# Substitutions in an antibody Fv against a peptidylprolyl isomerase

The target was a peptidylprolyl isomerase from a Pseudobdellovibrionaceae bacterium.

Target sequence: MNQPFKVFHILVKHEYEAQDVIKKIHEGMSFTQAAIKFSTCSSARDGGALGSYKPGRFVETFDEAVTVMPMDTISPPIRTQFGFHIILKK

Starting Fv, with heavy (HC) and light (LC) chains each numbered sequentially: VH: EVQLVESGGGLVQPKGSLKLSCAASGFTFSRYAMNWVRQAPGKGLEWVARIQNKPFNYVTYYADSVKDRFTISRDDSQSMLYLQMNNLKTEDTAMYYCVRSGRNYWGQGTSVTVSS VL: DIQMTQSPASLSASVGETVTITCRASGNIFGDLAWFQQKQGKSPQLLVYNADLLADGVPSRFSGSGSGTQYSLKINSLQPEDFGSYYCQHSADYPYTFGGGTKLEIK

A model of the two together, with the target as the first chain:
């Protein structure tokens, strides 16, 4: 069964920054607060929202991560040409 | 088939304690955050507590109305969710539901009545 | 804390009508809004998540919409099984508060 979902992310420049953000989320910061505070993407002001998932909308490495991860969880840092992403699938 | 079965409700006096359980089956329990939601008789829904899974370091969250009195916990090896309720008040009288994050599956609930 | 103001508190309608229930958040919830239906004596059931995505098995006559602080649930062509209580809930930040509910009754 193919359940639709929306994609959220936090983009940072360096892997260590992504690890620091993951640590803050593990300590109780909400994903949307972390996106607003730390993400360098313009989606930061929207809590990291990237909209509904559609095949081909994202670069390959991001797309592979988002399609295999479970709902309501965050990814490890995912490297793309834009930097490091922490992805949330909802 | 996803199933959530609550148990442990009953009649208890004010300032007493009660421990609720929720047995989960039909899914990989350890992949999901879990919640307790309650509904007082004839009233609306109230979120009570949430516990994250291992990747989120099992962080817990509570509504102000239950903070420092209730403790949410989980046992991933047995696929069990718990709610330890201490210093109970009449305002805690409600049906208590076990709720999975993501697809938001609900159990049938277990009834707690706090009365002298 | 973000509070959810749900309106109306009760609503009477006939089979075949279209109804709309609204929730207003006291702060931006970024589309992190779910709608639930609860029939008398039953557990709540998820209808809509992320503001506008239908849960599995929910008829297409249900639709959610909204952004920011304003959200709506629309039920087209009301059916007898749609009568009951409806609740919104945000999950943007803790605590994950519910709206006060809407009781939908047959006219």
């Amino acid at each position: 069964m193919n359940q639709p979902f929306k994609v959220f992310h936090i983009l940072v420049k360096h892997e260590y920054e992504a690890q620091d953000v993951i640590k803050k989320i593990h300590e109780g910061m909400s994903f949307t607060q972390a996106a607003i505070k730390f993400s360098t993407c313009s989606s930061a002001r929207d809590g990291g929202a990237l909209g509904s998932y559609k095949p081909g909308r994202f670069v390959e490495t991001f797309d592979e991560a988002v399609t295999v991860m479970p709902m309501d969880t965050i990814s490890p840092p995912i490297r793309t040409q834009f930097g490091f992403h922490i992805i949330l699938k909802k | 088939e996803v199933q959530l079965v609550e148990s442990g409700g009953g009649l208890v006096q004010p300032k007493g304690s009660l421990k609720l359980s929720c047995a989960a089956s039909g899914f990989t329990f350890s992949r999901y955050a879990m919640n307790w939601v309650r509904q007082a008789p004839g009233k609306g829904l109230e979120w009570v507590a949430r516990i994250q899974n291992k990747p989120f370091n099992y962080v817990t969250y509570y509504a102000d109305s239950v903070k420092d009195r209730f403790t949410i916990s989980r046992d991933d090896s047995q696929s069990m969710l718990y709610l330890q309720m201490n210093n109970l008040k009449t305002e805690d009288t409600a049906m208590y539901y076990c709720v999975r994050s993501g697809r938001n599956y609900w159990g049938q609930g277990t009834s707690v009545t706090v009365s002298s | 804390d973000i509070q959810m103001t749900q309106s109306p508190a009760s609503l009477s309608a006939s089979v075949g009508e279209t109804v709309t229930i609204t929730c207003r958040a006291s702060g931006n919830i970024f589309g992190d809004l779910a709608w639930f239906q609860q029939k008398q004596g039953k557990s709540p059931q998820l209808l809509v998540y992320n503001a506008d995505l239908l849960a599995d098995g929910v008829p297409s006559r249900f639709s959610g919409s909204g952004s920011g602080t304003q959200y709506s649930l629309k039920i087209n062509s009301l059916q007898p099984e749609d009568f009951g209580s409806y609740y919104c809930q945000h999950s943007a930040d803790y605590p994950y508060t519910f709206g006060g509910g809407t009781k939908l009754e047959i006219k």

All structures and binding effects described here came from calculation rather than experiment.

## Step 1: LC D93->E

Predicted affinity was lower with LC D93->E. The aspartate, in CDR-L3, had hydrogen-bonded to target Q33. Glutamate offered the same charge on a longer arm, but the complex could not be modelled reliably, leaving the cause unclear. The starting design remained the template.

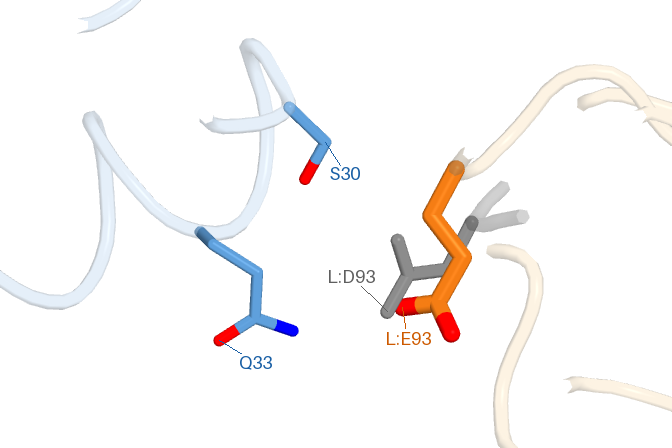
LC D93->E is shown near target S30 and Q33, with the old side chain gray, the new one orange and target residues blue. Only one of the repeated predictions is pictured each time, with dashes for its possible hydrogen bonds; the text goes by what most predictions agree on, which may be fewer bonds.

## Step 2: LC L53->I

LC L53->I was expected to hurt binding and was dropped. This CDR-L2 leucine lay against target P4, F5 and K6. Isoleucine branches closer to the backbone and may have fitted that surface poorly, although no dependable structure emerged to show it.

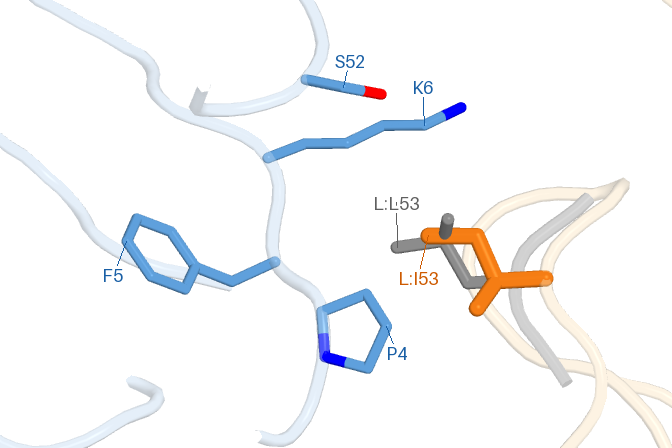
LC L53->I is shown with target P4, F5, K6 and S52.

## Step 3: HC V59->I

The substitution HC V59->I, in CDR-H2, left predicted affinity about the same. Valine had touched target H26, whereas the larger isoleucine touched E27. One contact replaced another, and the template kept valine.

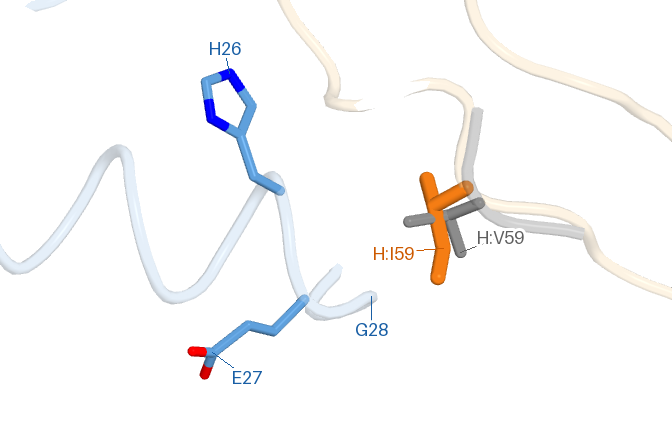
HC V59->I is shown beside target H26, E27 and G28.

## Step 4: HC V59->H

HC V59->H was predicted to be harmless but no improvement. Histidine spanned target H26, E27 and G28 and hydrogen-bonded to the E27 backbone. The extra contacts brought no evident benefit, suggesting a tolerant position, and valine again stayed.

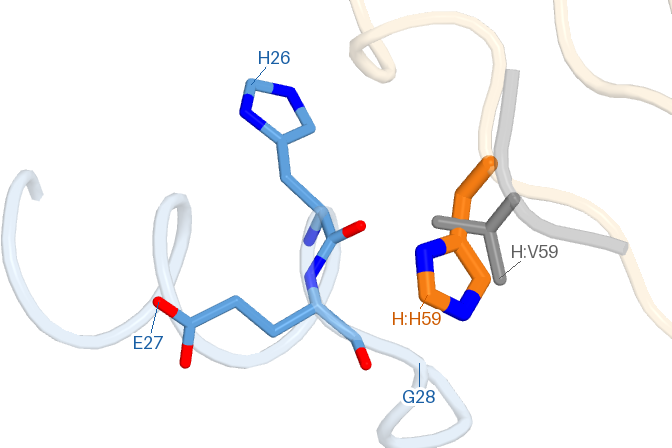
HC V59->H is shown beside target H26, E27 and G28.

## Step 5: LC D52->F

The calculation disfavored LC D52->F. The CDR-L2 aspartate had formed a salt bridge with target K6, which an uncharged aromatic ring cannot do. That loss was a plausible cause, though the variant's placement was too uncertain to confirm it. Aspartate was retained.

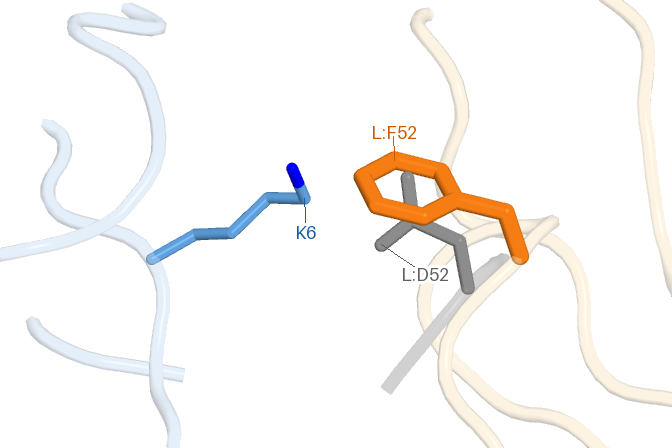
LC D52->F is shown with target K6.

## Step 6: LC N50->Q

Predicted affinity was far higher with LC N50->Q. In CDR-L2, asparagine had contacted target K6 and K90, hydrogen-bonding to K6 through its own backbone and also to the K90 backbone. Glutamine gave up the K90 bond, kept the rest and reached target F8. Its extra methylene probably let it lie more snugly across these strand residues. This variant became the template.

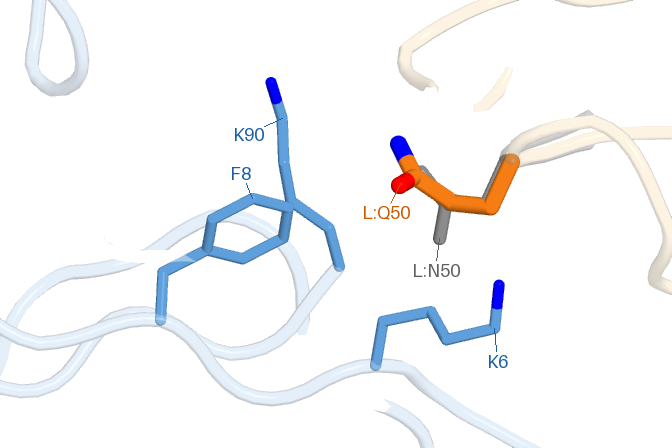
LC N50->Q is shown among target K6, F8 and K90.

## Step 7: LC Y49->Q + LC D93->Q

Together, LC Y49->Q + LC D93->Q were expected to reduce affinity. At framework position 49, glutamine preserved tyrosine's hydrogen bonds to target Q3 and the P4 backbone and added one to the K90 backbone. LC Q93, however, lost the bond to target Q33.

The Fv also shifted, gaining hydrogen bonds elsewhere while separating HC Y61 from target G28 and breaking the LC A92 backbone bond to target T32. Neither substitution could be blamed alone, and neither was kept.

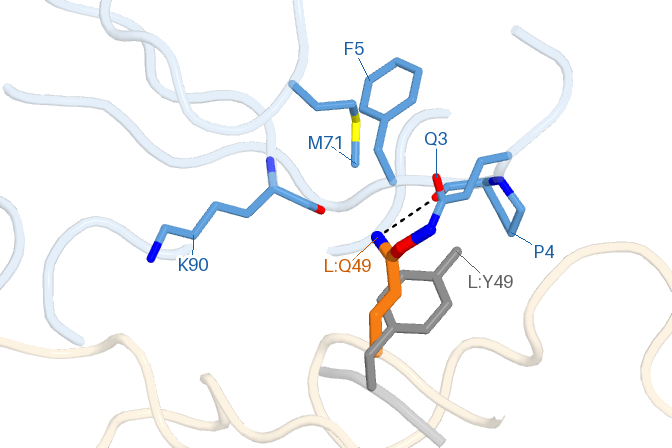
LC Y49->Q is shown with target Q3, P4, F5, M71 and K90.

## Step 8: LC F30->T

LC F30->T made little difference to predicted affinity. The CDR-L1 phenylalanine had covered target T32, I36, D46 and G47, while the small, polar threonine reached only D46. The contacts did not explain why this loss was tolerated. The template kept phenylalanine.

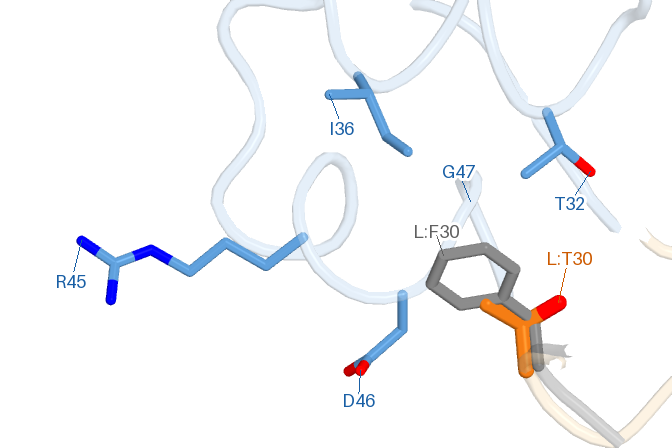
LC F30->T is shown near target T32, I36, R45, D46 and G47.

## Step 9: HC F56->N

HC F56->N was expected to enhance affinity and entered the template. The CDR-H2 ring had rested on target I25, T73 and I74, whereas asparagine hydrogen-bonded to the I74 backbone. HC R31 gained a bond to the target V68 backbone, and HC R50 and Q52 to the D72 backbone, although HC Y61 left target G28 and LC Y49 lost its bond to target Q3. Removing the bulky ring may have let the heavy chain settle against exposed main-chain groups.

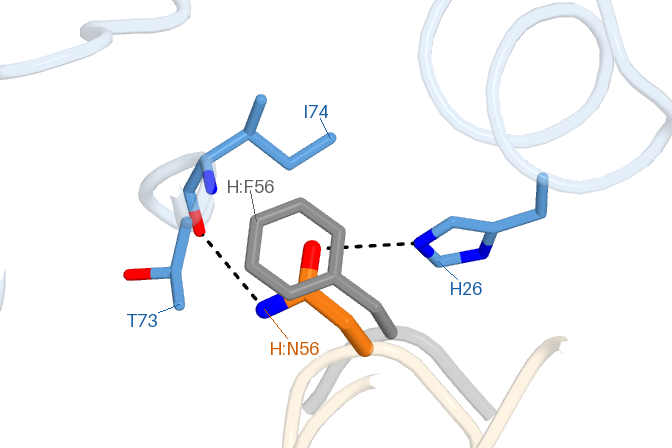
HC F56->N is shown with target H26, T73 and I74, the old binder laid onto the new pose.

## Step 10: LC F30->L

LC F30->L was predicted to be harmful and was discarded. Of the ring's partners, leucine retained only target T32, and HC S101 also lost contact with target D72. Lost coverage could not be the whole explanation, since threonine had been tolerated here on an earlier template.

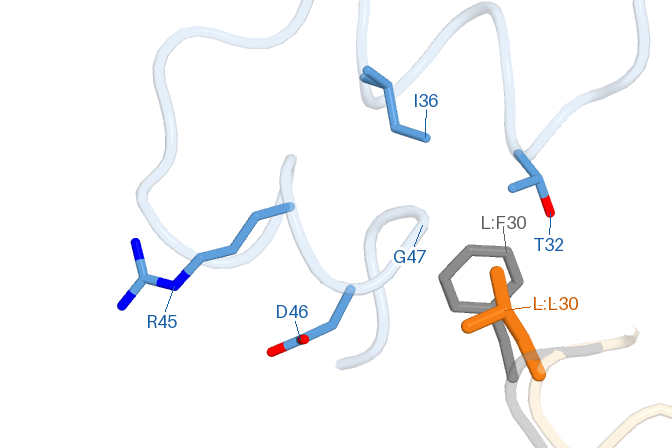
LC F30->L is shown near target T32, I36, R45, D46 and G47.

## Step 11: LC D93->S

The calculation favored LC D93->S, which was carried forward. Aspartate had touched target S30 and hydrogen-bonded to Q33, but serine merely grazed S30. Meanwhile HC Y61 replaced HC N57 against target H26 and bonded to its backbone. The benefit may therefore have been indirect, with a small, neutral residue allowing better seating elsewhere.

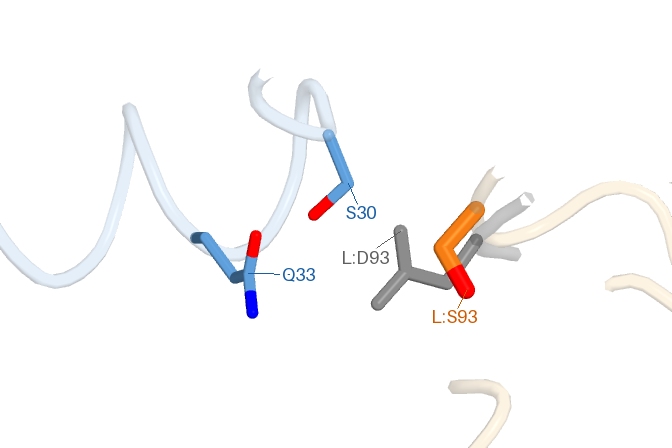
LC D93->S is shown with target S30 and Q33.

## Step 12: HC N57->D + LC F30->L

With HC N57->D + LC F30->L, predicted affinity fell, and the template was unchanged. HC position 57, in CDR-H2, only brushed target H26 as either residue. Leucine again held target T32 but lost D46 and G47, and LC Y49 came away from target P4. Step 10 made leucine the likelier cause, but the aspartate's own effect was unknown.

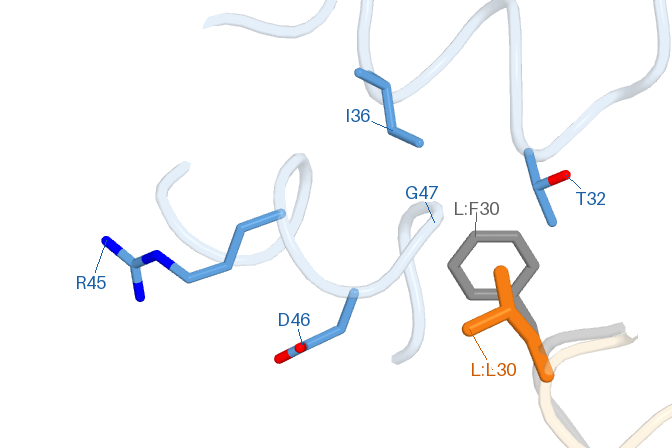
LC F30->L is shown near target T32, I36, R45, D46 and G47.

## Step 13: HC Y32->D + LC A92->S

The pair HC Y32->D + LC A92->S was expected to help binding, and both joined the template. In CDR-H1, aspartate largely gave up tyrosine's contact with target P70. In CDR-L3, serine skimmed target S30 and T32 as alanine had. HC S101 also lost a hydrogen bond to the target M71 backbone. These contacts did not account for the gain, and neither substitution could be credited separately.

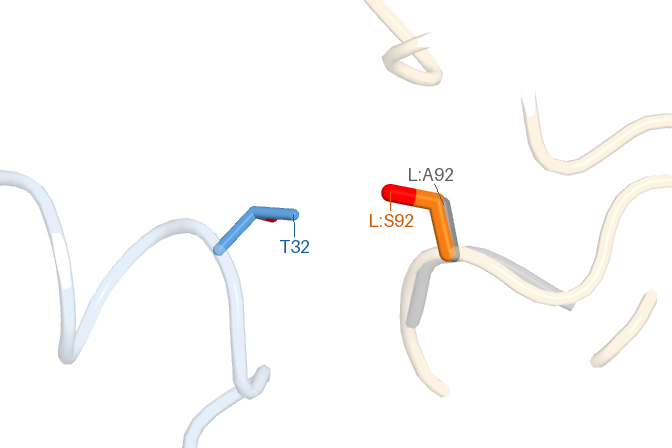
LC A92->S is shown with target T32.

## Step 14: LC S92->H

LC S92->H was neutral in the calculation. Histidine made fuller contact with target T32 than serine had, but LC Y49 lost contact with target P4 and LC S91 lost its backbone hydrogen bond to target K90. The changes may have cancelled, and serine stayed.

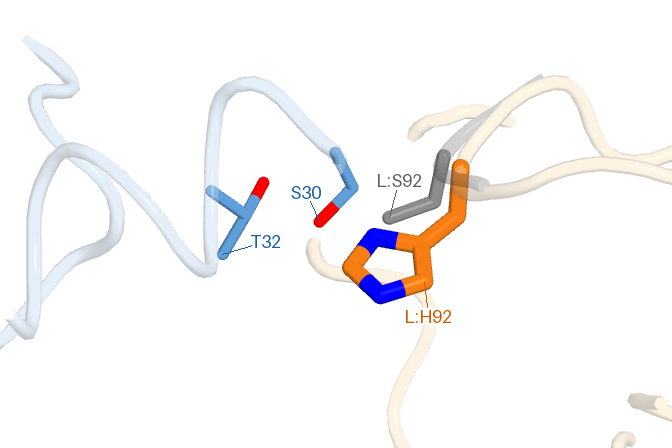
LC S92->H is shown beside target S30 and T32.

## Step 15: LC Q50->E + LC S91->P

Combining LC Q50->E + LC S91->P was expected to reduce affinity, so neither was adopted. Glutamate kept glutamine's contacts with target K6 and K90 and added a salt bridge to K90. Proline, in CDR-L3, lost serine's backbone bond to that lysine and scarcely reached target D72.

Although LC S92 and S93 gained contacts, HC Q52 and Y61 lost their bonds to the target D72 and I25 backbones, and LC Y49 left target P4. Proline may have distorted the loop, or burying glutamate's charge may have been costly.

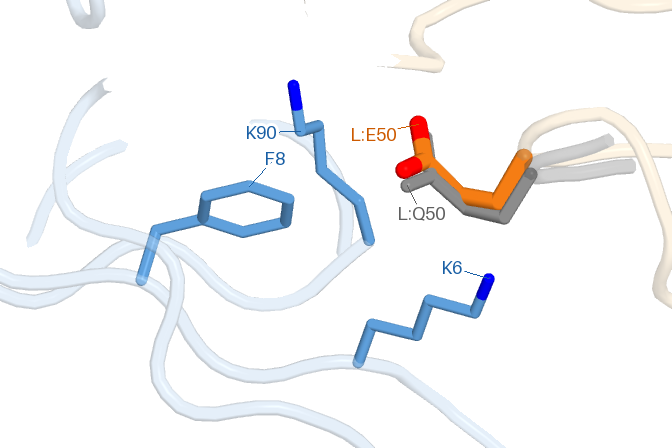
LC Q50->E is shown among target K6, F8 and K90.

## Step 16: HC Q52->L

Predicted affinity was essentially unchanged by HC Q52->L in CDR-H2. Leucine could not reproduce glutamine's hydrogen bond to the target D72 backbone and only lightly touched target H26 and T73. HC Y61 lost its bond to the target I25 backbone, but HC N53 gained one to target T73, perhaps compensating. Glutamine remained.

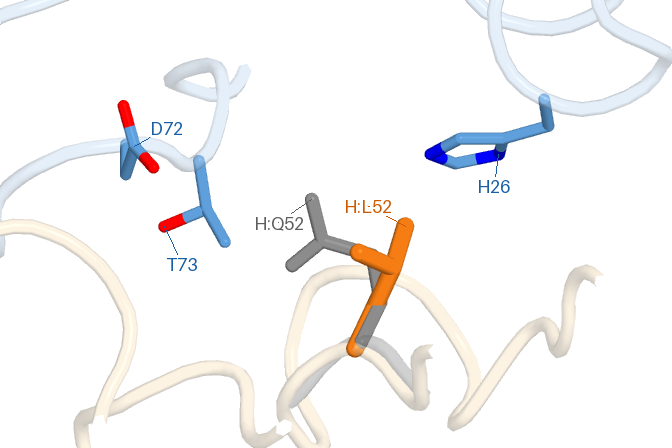
HC Q52->L is shown with target H26, D72 and T73.

## Step 17: LC S92->K

LC S92->K was expected neither to help nor to hurt, and was not kept. Like serine, lysine had only glancing contact with target S30 and T32, so its length and charge apparently found no partner.

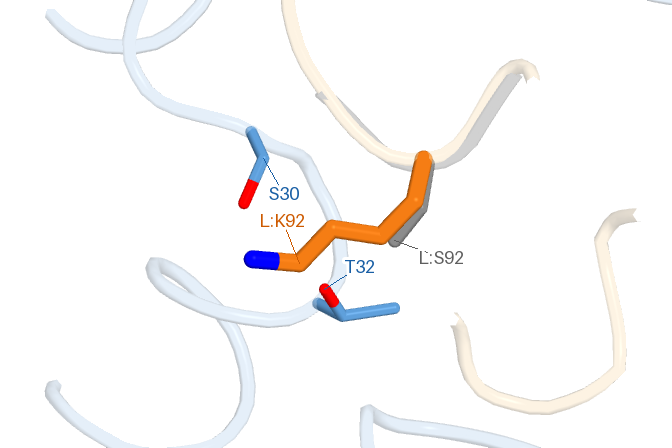
LC S92->K is shown beside target S30 and T32.

## The final design and the target's preferences

The best design was the template from step 13, carrying HC Y32->D + HC F56->N + LC N50->Q + LC A92->S + LC D93->S. Its predicted affinity was far higher than that of the starting Fv, and its interface was modelled with confidence.

Final sequence: VH: EVQLVESGGGLVQPKGSLKLSCAASGFTFSRDAMNWVRQAPGKGLEWVARIQNKPNNYVTYYADSVKDRFTISRDDSQSMLYLQMNNLKTEDTAMYYCVRSGRNYWGQGTSVTVSS VL: DIQMTQSPASLSASVGETVTITCRASGNIFGDLAWFQQKQGKSPQLLVYQADLLADGVPSRFSGSGSGTQYSLKINSLQPEDFGSYYCQHSSSYPYTFGGGTKLEIK

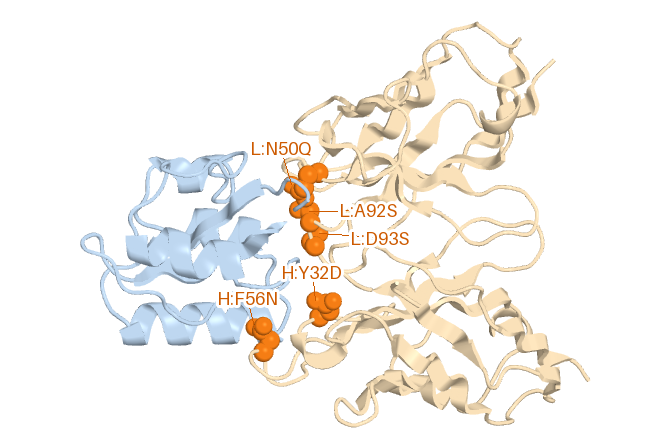
The whole final complex is shown with the target pale blue, the binder pale orange and side chains that differ from the start as orange spheres.

On the light chain, the predictions favored a close fit around target K6 and K90. The largest gain came from a long, neutral amide at LC 50, although its contact with target F8 did not persist in the final model. LC D52 and D32 supplied carboxylates for target K6 and K90 respectively, while LC L53 and Y49 lay near target P4 and the LC S91 backbone bonded to target K90. LC F30 covered the patch around target T32 and I36, though threonine was tolerated. A small, neutral serine was preferred at LC 93.

On the heavy chain, the predictions favored a small amide over an aromatic ring at HC 56. It belonged to a set of polar side chains bonded to the target's backbone: HC N56 to I74, HC R31 to V68, HC R50 and Q52 to D72, and HC Y61 to I25 and H26. HC R103 also engaged target Q3 and M71. HC 52, HC 59 and LC 92 accepted the alternatives tried, while HC D32 and LC S92 were favored as a pair.

The substitutions to avoid, by these calculations, were leucine at LC 30, phenylalanine at LC 52, isoleucine at LC 53 and glutamate at LC 93. The pairs LC Y49->Q + LC D93->Q and LC Q50->E + LC S91->P were also disfavored despite new polar contacts, so an added bond was best judged alongside what the rest of the interface lost.